Notebook: a two-helix minibinder against a blue light sensor protein

The target is a blue light sensor protein from Christiangramia, possibly a single domain of it. The binder is a minibinder of 89 residues. A structure prediction model produced both the structures and the binding outcomes in these notes; nothing here was measured in a laboratory.

Target sequence: MKLPYTICYTSVANQLDDDEVNEIFEITARHNNNCKIQGLLLYSKDTNRFFQVLEGEKKEVIKLYHEKILKDPRHSEVTEIFHKPTSKPIFFKYTSKFNLIKSGEDLQEIKKYIEEHKYSKANSDEVLRLLEPFLILYS

Starting design: QNAKEAEERFERIEARLRANFKEFKEEFKKNNKKGNFDDSDSGEFDRSLFAFYAKFYASAFRAFRRKFRKRKRRRRRKKRKRKKRKRDK

Residues are numbered along each chain as shown. In the starting model, two binder helices lie against the target. Helix 1 uses R9, I13, R16, L17 and N20 near the target's C-terminal end. R9 hydrogen-bonds to the backbone of target L137 and S139, R16 hydrogen-bonds to S139, and the others rest on P133, I136 and L137. Helix 2 crosses a wider patch. Its F45, L49, F52 and F56 cover greasy and mixed ground that includes F82, I81, L130, P133 and F134, while binder D46 pairs with target R129 and binder K67 pairs with target D46. In each round, changes are made to the best design so far, called the parent. A design that ranks higher becomes the new parent; otherwise its changes are dropped.

Round 1. The changes are I13H + F45N + F56M. In the parent, I13 on helix 1 touches target L137. On helix 2, F45 lies over F82, E126 and R129, and F56 sits among T47, R49, P133, F134 and L137. The triple variant ranks lower than the parent and is dropped. The model no longer places these side chains reliably, so there are no new contacts to read. A likely reason is the loss of greasy surface, since histidine and asparagine are polar, but the three effects cannot be separated.

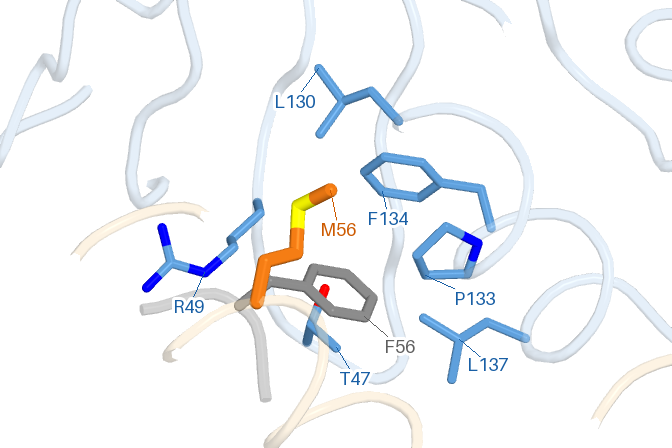
Close-up of F56M, with the old side chain gray, the new one orange and target residues T47, R49, L130, P133, F134 and L137 blue. In every panel, a dashed line is a polar contact in that particular model; some don't hold up in repeat predictions, and the text doesn't count them.

Round 2. The changes are R9E + Y53R. R9, on helix 1, hydrogen-bonds to the backbone of target L137 and S139. Y53, on helix 2, hydrogen-bonds to the backbone of R129 and leans on P133. The modelled interface deteriorates, and the parent stays. Neither new residue has a dependable position. R9E reverses a charge and removes the arginine that made two hydrogen bonds, which may account for the drop, though Y53R changes at the same time.

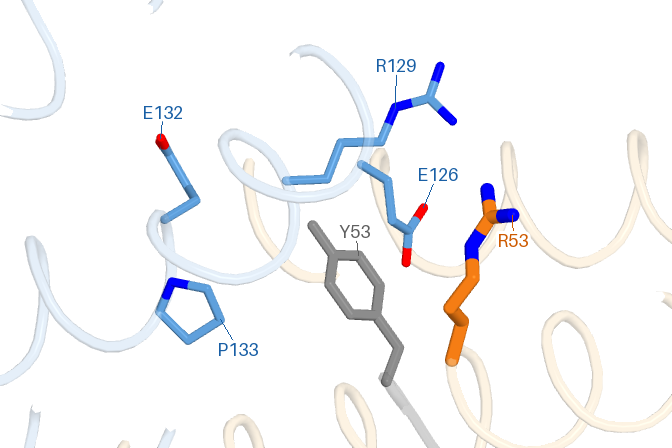
Close-up of Y53R with target residues E126, R129, E132 and P133.

Round 3. The changes are R9V + E27Q + F56M. R9 and F56 have the contacts already described, and E27, further along helix 1, comes only marginally near target R129. This variant is predicted to impair binding, so the parent is kept. Again the pose is too uncertain to show what the new side chains do. Valine cannot replace arginine's hydrogen bonds, and that is a plausible part of the loss; the share due to F56M or E27Q is unknown.

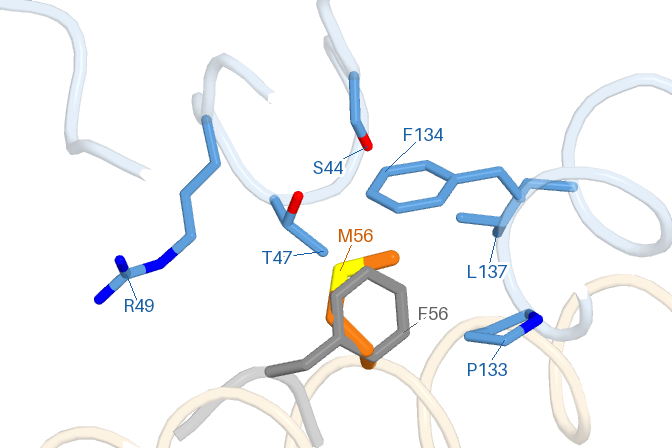
Close-up of F56M with target residues S44, T47, R49, P133, F134 and L137.

Round 4. The changes are F45L + L49V, both on helix 2. F45 touches F82, E126 and R129 of the target, while L49 touches R129 and L130. The variant ranks level with the parent, which therefore stays in place. This time the pose is readable: L45 and V49 both rest on E126, and the other contacts of the two positions are gone. Both replacements are smaller but still greasy, which may be why the predicted cost is negligible.

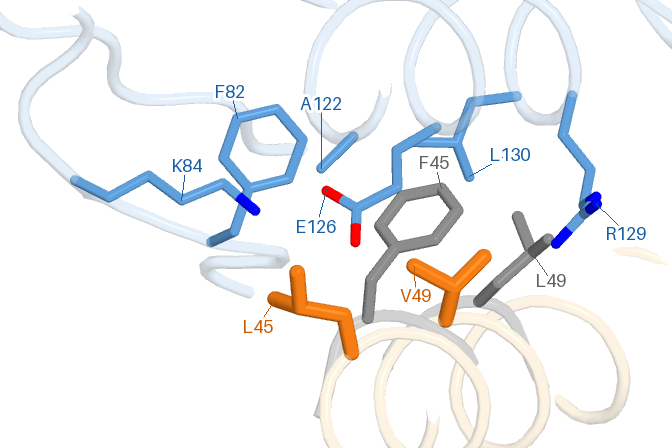
Close-up of F45L and L49V with target residues F82, K84, A122, E126, R129 and L130.

Round 5. The changes are Y53R + K86N + D88M. Y53 has its hydrogen bond to the backbone of target R129 and its contact with P133. K86 and D88, near the binder's C-terminus, have no steady contact with the target. The variant ranks higher, and all three changes are carried forward. R53 keeps both of tyrosine's contacts and adds a salt bridge with target E132. Nearby, N20 gains a hydrogen bond to E132, while L17 lets go of P133. The likely reason is charge: a positive side chain now faces a negative one. N86 and M88 still touch nothing steadily, so any part they play is not visible.

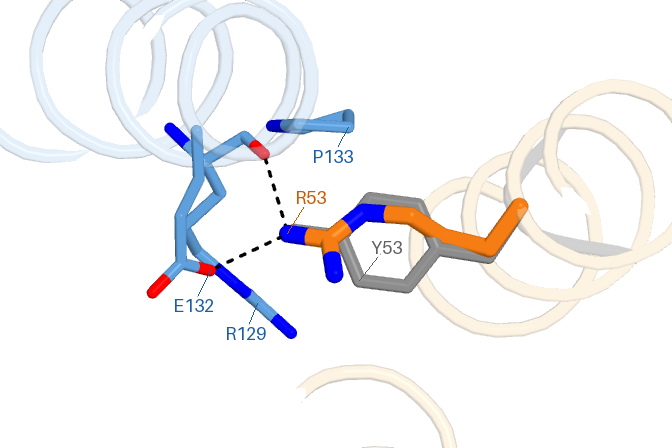
Close-up of Y53R with target residues R129, E132 and P133.

Round 6. The changes are R16H + L17F, neighbors on helix 1. R16 rests on target I136 and hydrogen-bonds to S139; L17 now touches only I136. The variant ranks far lower and is set aside. Its interface cannot be placed with confidence. Histidine is shorter than arginine and phenylalanine is bulkier than leucine, so a poorer fit is a reasonable guess, with no way to divide the blame.

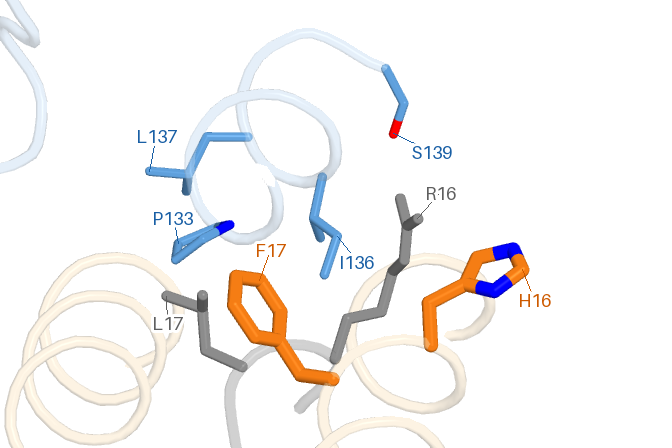
Close-up of L17F and R16H with target residues P133, I136, L137 and S139.

Round 7. The changes are L49D + F52M + R53W, all on helix 2. L49 touches target R129 and L130. F52 reaches T10, I81, L130 and F134. R53 holds the backbone of R129, the E132 salt bridge and P133. The modelled interface deteriorates badly, and the parent remains. No trustworthy contacts are left to compare. One likely contributor is that R53W gives up the positive charge facing E132, but L49D also puts a charge where a greasy side chain had been.

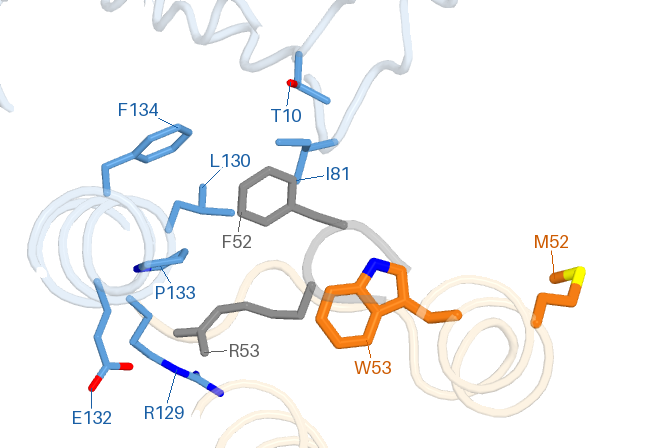
Close-up of R53W and F52M, with the variant laid onto the earlier design's pose, and target residues T10, I81, R129, L130, E132, P133 and F134.

Round 8. The changes are L17V + F45Q + L49M. L17 touches target I136, F45 touches F82 and E126, and L49 touches R129 and L130. The prediction is a large loss, and none of the three is kept. The model gives no dependable placement for the new side chains. F45Q swaps an aromatic ring for a polar chain beside F82, a plausible source of trouble; L17V and L49M stay greasy, yet neither can be cleared.

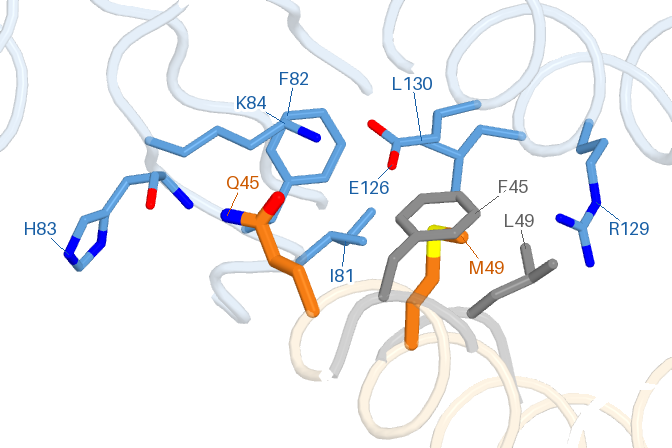
Close-up of F45Q and L49M, with the variant laid onto the earlier design's pose, and target residues I81, F82, H83, K84, E126, R129 and L130.

Round 9. The changes are R53F + F56Y + A63N. R53 has the contacts gained in round 5. F56 sits against T47, P133, F134 and L137 of the target, and A63, later on helix 2, only grazes target D46. The variant falls far below the parent, which is retained. Its pose is not reliable enough to read. R53F removes the charge that paired with E132, which probably hurts, though F56Y and A63N may matter as well.

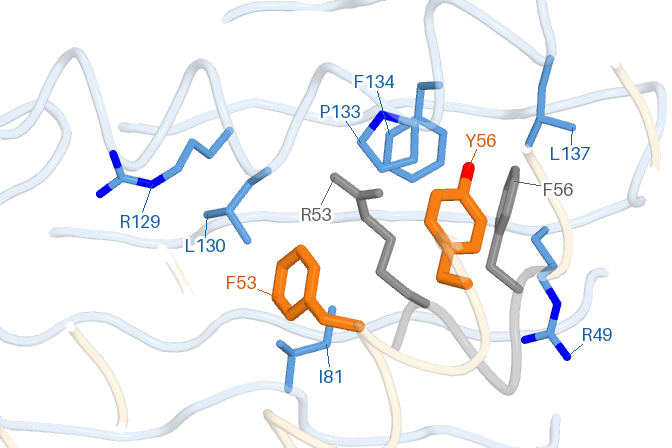
Close-up of F56Y and R53F with target residues R49, I81, R129, L130, P133, F134 and L137.

Round 10. The changes are R16F + F52Y + S59D. R16 rests on target I136 and hydrogen-bonds to S139. F52 touches T10, I81, L130 and F134, and S59 lies at the edge of T47 and R49. This combination is predicted to impair binding severely; the parent is unchanged. Once more the new contacts cannot be assigned. Phenylalanine cannot make arginine's hydrogen bond to S139, which is one likely cause among three changes.

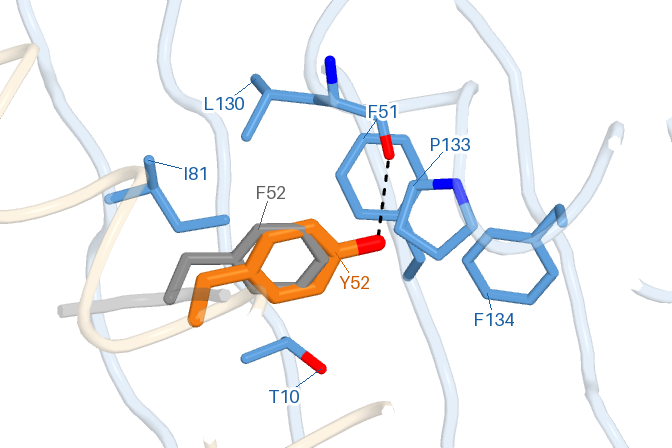
Close-up of F52Y with target residues T10, F51, I81, L130, P133 and F134.

Round 11. The changes are K34S + F52L. K34, at the end of helix 1, has no steady contact with the target, while F52 has the four contacts just listed. The variant is predicted to improve binding, and both changes join the parent. L52 still touches T10, I81 and L130 but no longer F134. Around it, L49 gains E126, F56 gains R49, and R53 now rests on R129 while losing its hydrogen bond to that residue's backbone. I13 loses L137 and S48 loses I81. Leucine is smaller yet still greasy, so it may simply fit better; the contact changes themselves are mixed and do not settle the matter.

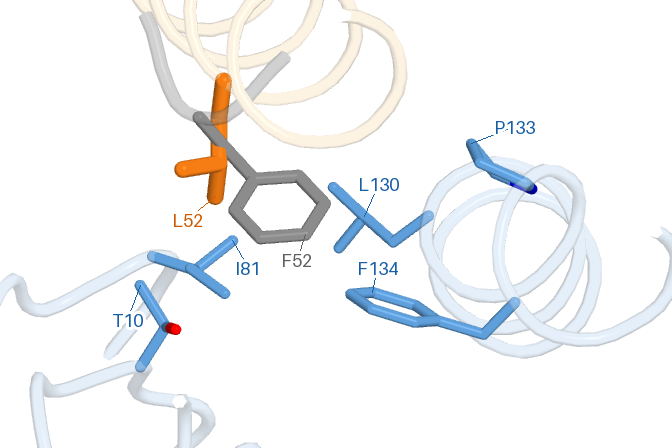
Close-up of F52L with target residues T10, I81, L130, P133 and F134.

Round 12. The changes are R16Q + Y57L. R16 rests on target I136 and hydrogen-bonds to S139. Y57, on helix 2, hydrogen-bonds to E132 and touches P133. The variant ranks lower, so the parent holds. Q16 keeps I136 and L57 keeps P133, but both hydrogen bonds disappear. Losing two polar contacts while keeping the greasy ones fits the result, though it does not show which loss matters more.

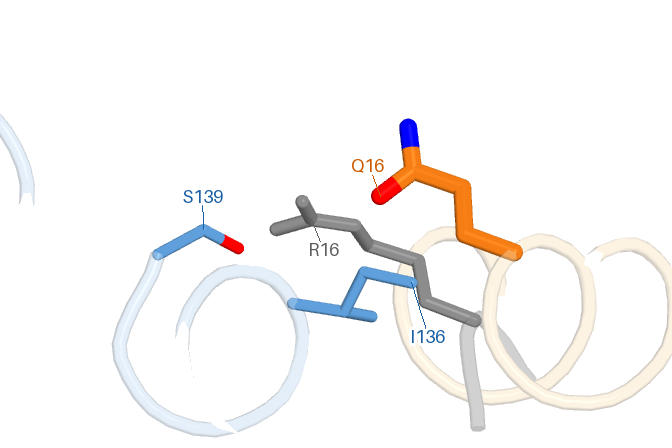
Close-up of R16Q with target residues I136 and S139.

Round 13. The changes are S48F + S59E, both on helix 2. S48 has no steady contact in the parent, and S59 touches target T47. The modelled interface improves, and both changes are carried forward. F48 now covers T79 and I81, while E59 keeps T47 and forms a salt bridge with target R49. Binder K67 also gains contact with target D46, whereas L49 loses L130 and A60 loses P133. Added greasy surface and an added charge pair are both sensible reasons, but the pair arrives together and cannot be ranked.

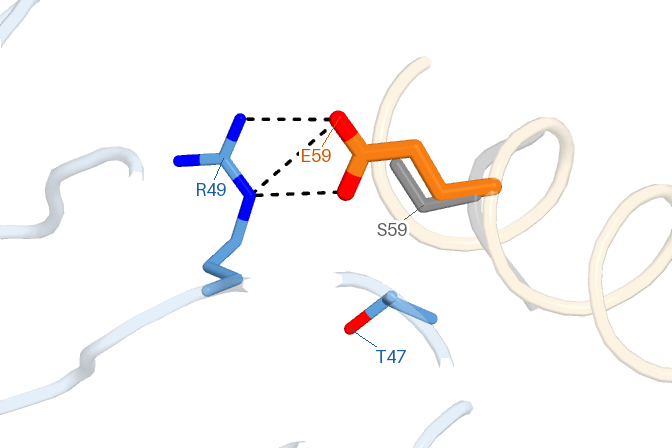
Close-up of S59E with target residues T47 and R49.

Round 14. The changes are F24V + Y57F. F24, on helix 1, has no steady target contact; Y57 hydrogen-bonds to target E132 and touches P133. The variant ranks below the parent and is dropped. F57 still rests on E132 and P133, but the hydrogen bond is gone. F64 gains L137, and L52 loses T10. The missing hydroxyl group is the likeliest visible reason, although F24V may contribute in a way the contacts do not show.

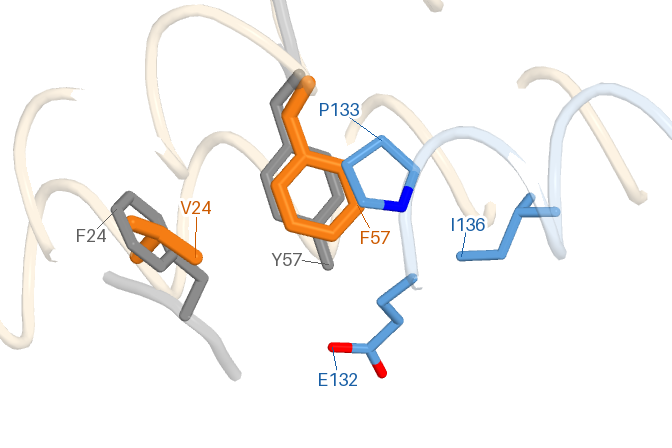
Close-up of Y57F and F24V with target residues E132, P133 and I136.

Round 15. The changes are L49R + F56Y + A63H. L49 touches target E126, and A63 touches target D46. F56 is surrounded by T10, R49, F51, L130, P133 and F134. The variant ranks far lower, and the parent stands. R49 of the binder still rests on E126. Y56 gains a hydrogen bond to T10 but loses F51 and P133, and H63 gains a hydrogen bond to target D46 plus contact with L137. Elsewhere A60 gains P133, while F45 loses E126, F48 loses I81 and K67 loses D46. The added polar group on Y56 may sit poorly among greasy neighbors, but the contacts only partly explain so large a drop.

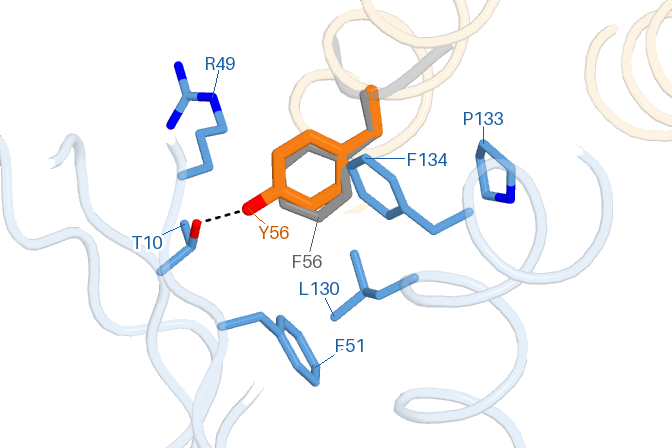
Close-up of F56Y with target residues T10, R49, F51, L130, P133 and F134.

Round 16. The changes are E26K + K30R + F56L. E26 and K30, on helix 1, have no steady contact with the target, and F56 has the six neighbors listed in round 15. The variant is predicted to bind about as well as the parent, so nothing is carried forward. L56 keeps R49, L130, P133 and F134 but loses T10 and F51. Y57 gains contact with E132, and F45 loses E126. Leucine is smaller but still greasy, which may explain why the outcome hardly moves.

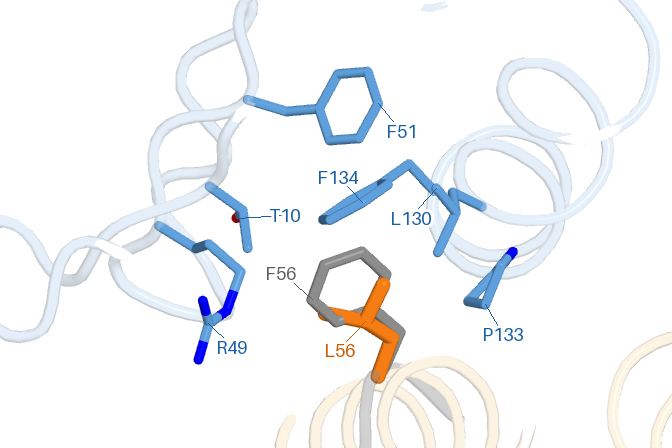
Close-up of F56L with target residues T10, R49, F51, L130, P133 and F134.

The best design overall is the parent set in round 13. It carries K34S, S48F, F52L, Y53R, S59E, K86N and D88M, and ranks far higher than the starting design.

Final design: QNAKEAEERFERIEARLRANFKEFKEEFKKNNKSGNFDDSDSGEFDRFLFALRAKFYAEAFRAFRRKFRKRKRRRRRKKRKRKKRNRMK

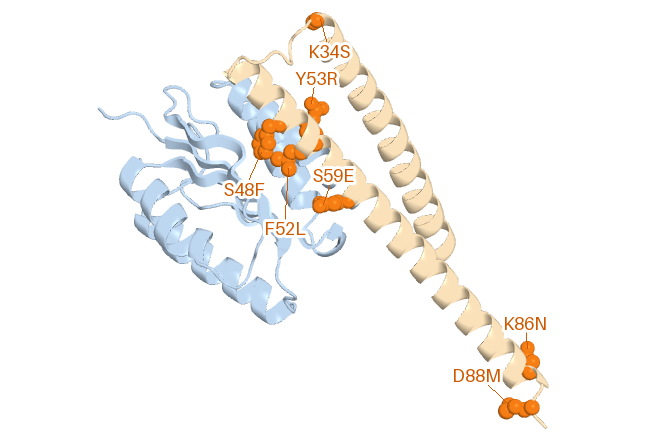
The whole final complex, with the target pale blue, the binder pale orange and the side chains that differ from the start shown as orange spheres.

What this target wants from a binder, as far as the predictions favor anything, is a greasy helix 2 edged with well-placed polar and charged groups, and a helix 1 that holds the C-terminal end. At position 56 a large greasy side chain is favored: phenylalanine is kept and leucine ranks level, while methionine and tyrosine appear only in losing combinations. Position 52 favors leucine against T10, I81 and L130. Position 48 favors phenylalanine over T79 and I81. Positions 45 and 49 tolerate smaller greasy residues together, but polar or charged replacements there occur only in variants that rank lower; L49M does too, so greasiness alone is no guarantee.

The polar positions call for more specific side chains. Y57 seems to matter for its hydrogen bond to E132, since both leucine and phenylalanine accompany a loss. Glutamate at 59 suits target R49, whereas aspartate there was tried only in a failing trio. Arginine at 53 is favored over tyrosine, and aromatic replacements for it fail in company; its first appeal was the salt bridge with E132, yet the final model shows it resting on R129 and L130 instead, with R129's like charge close by. On helix 1, R9 and R16 are best left as arginines that hydrogen-bond near S139, and L17 as leucine, because every variant altering them ranks lower. Most of these changes were made in groups, so each lesson is a lean, not a proof. The safest reading is to avoid putting polar groups into the greasy center, and to avoid trading away arginine or tyrosine contacts at its edges.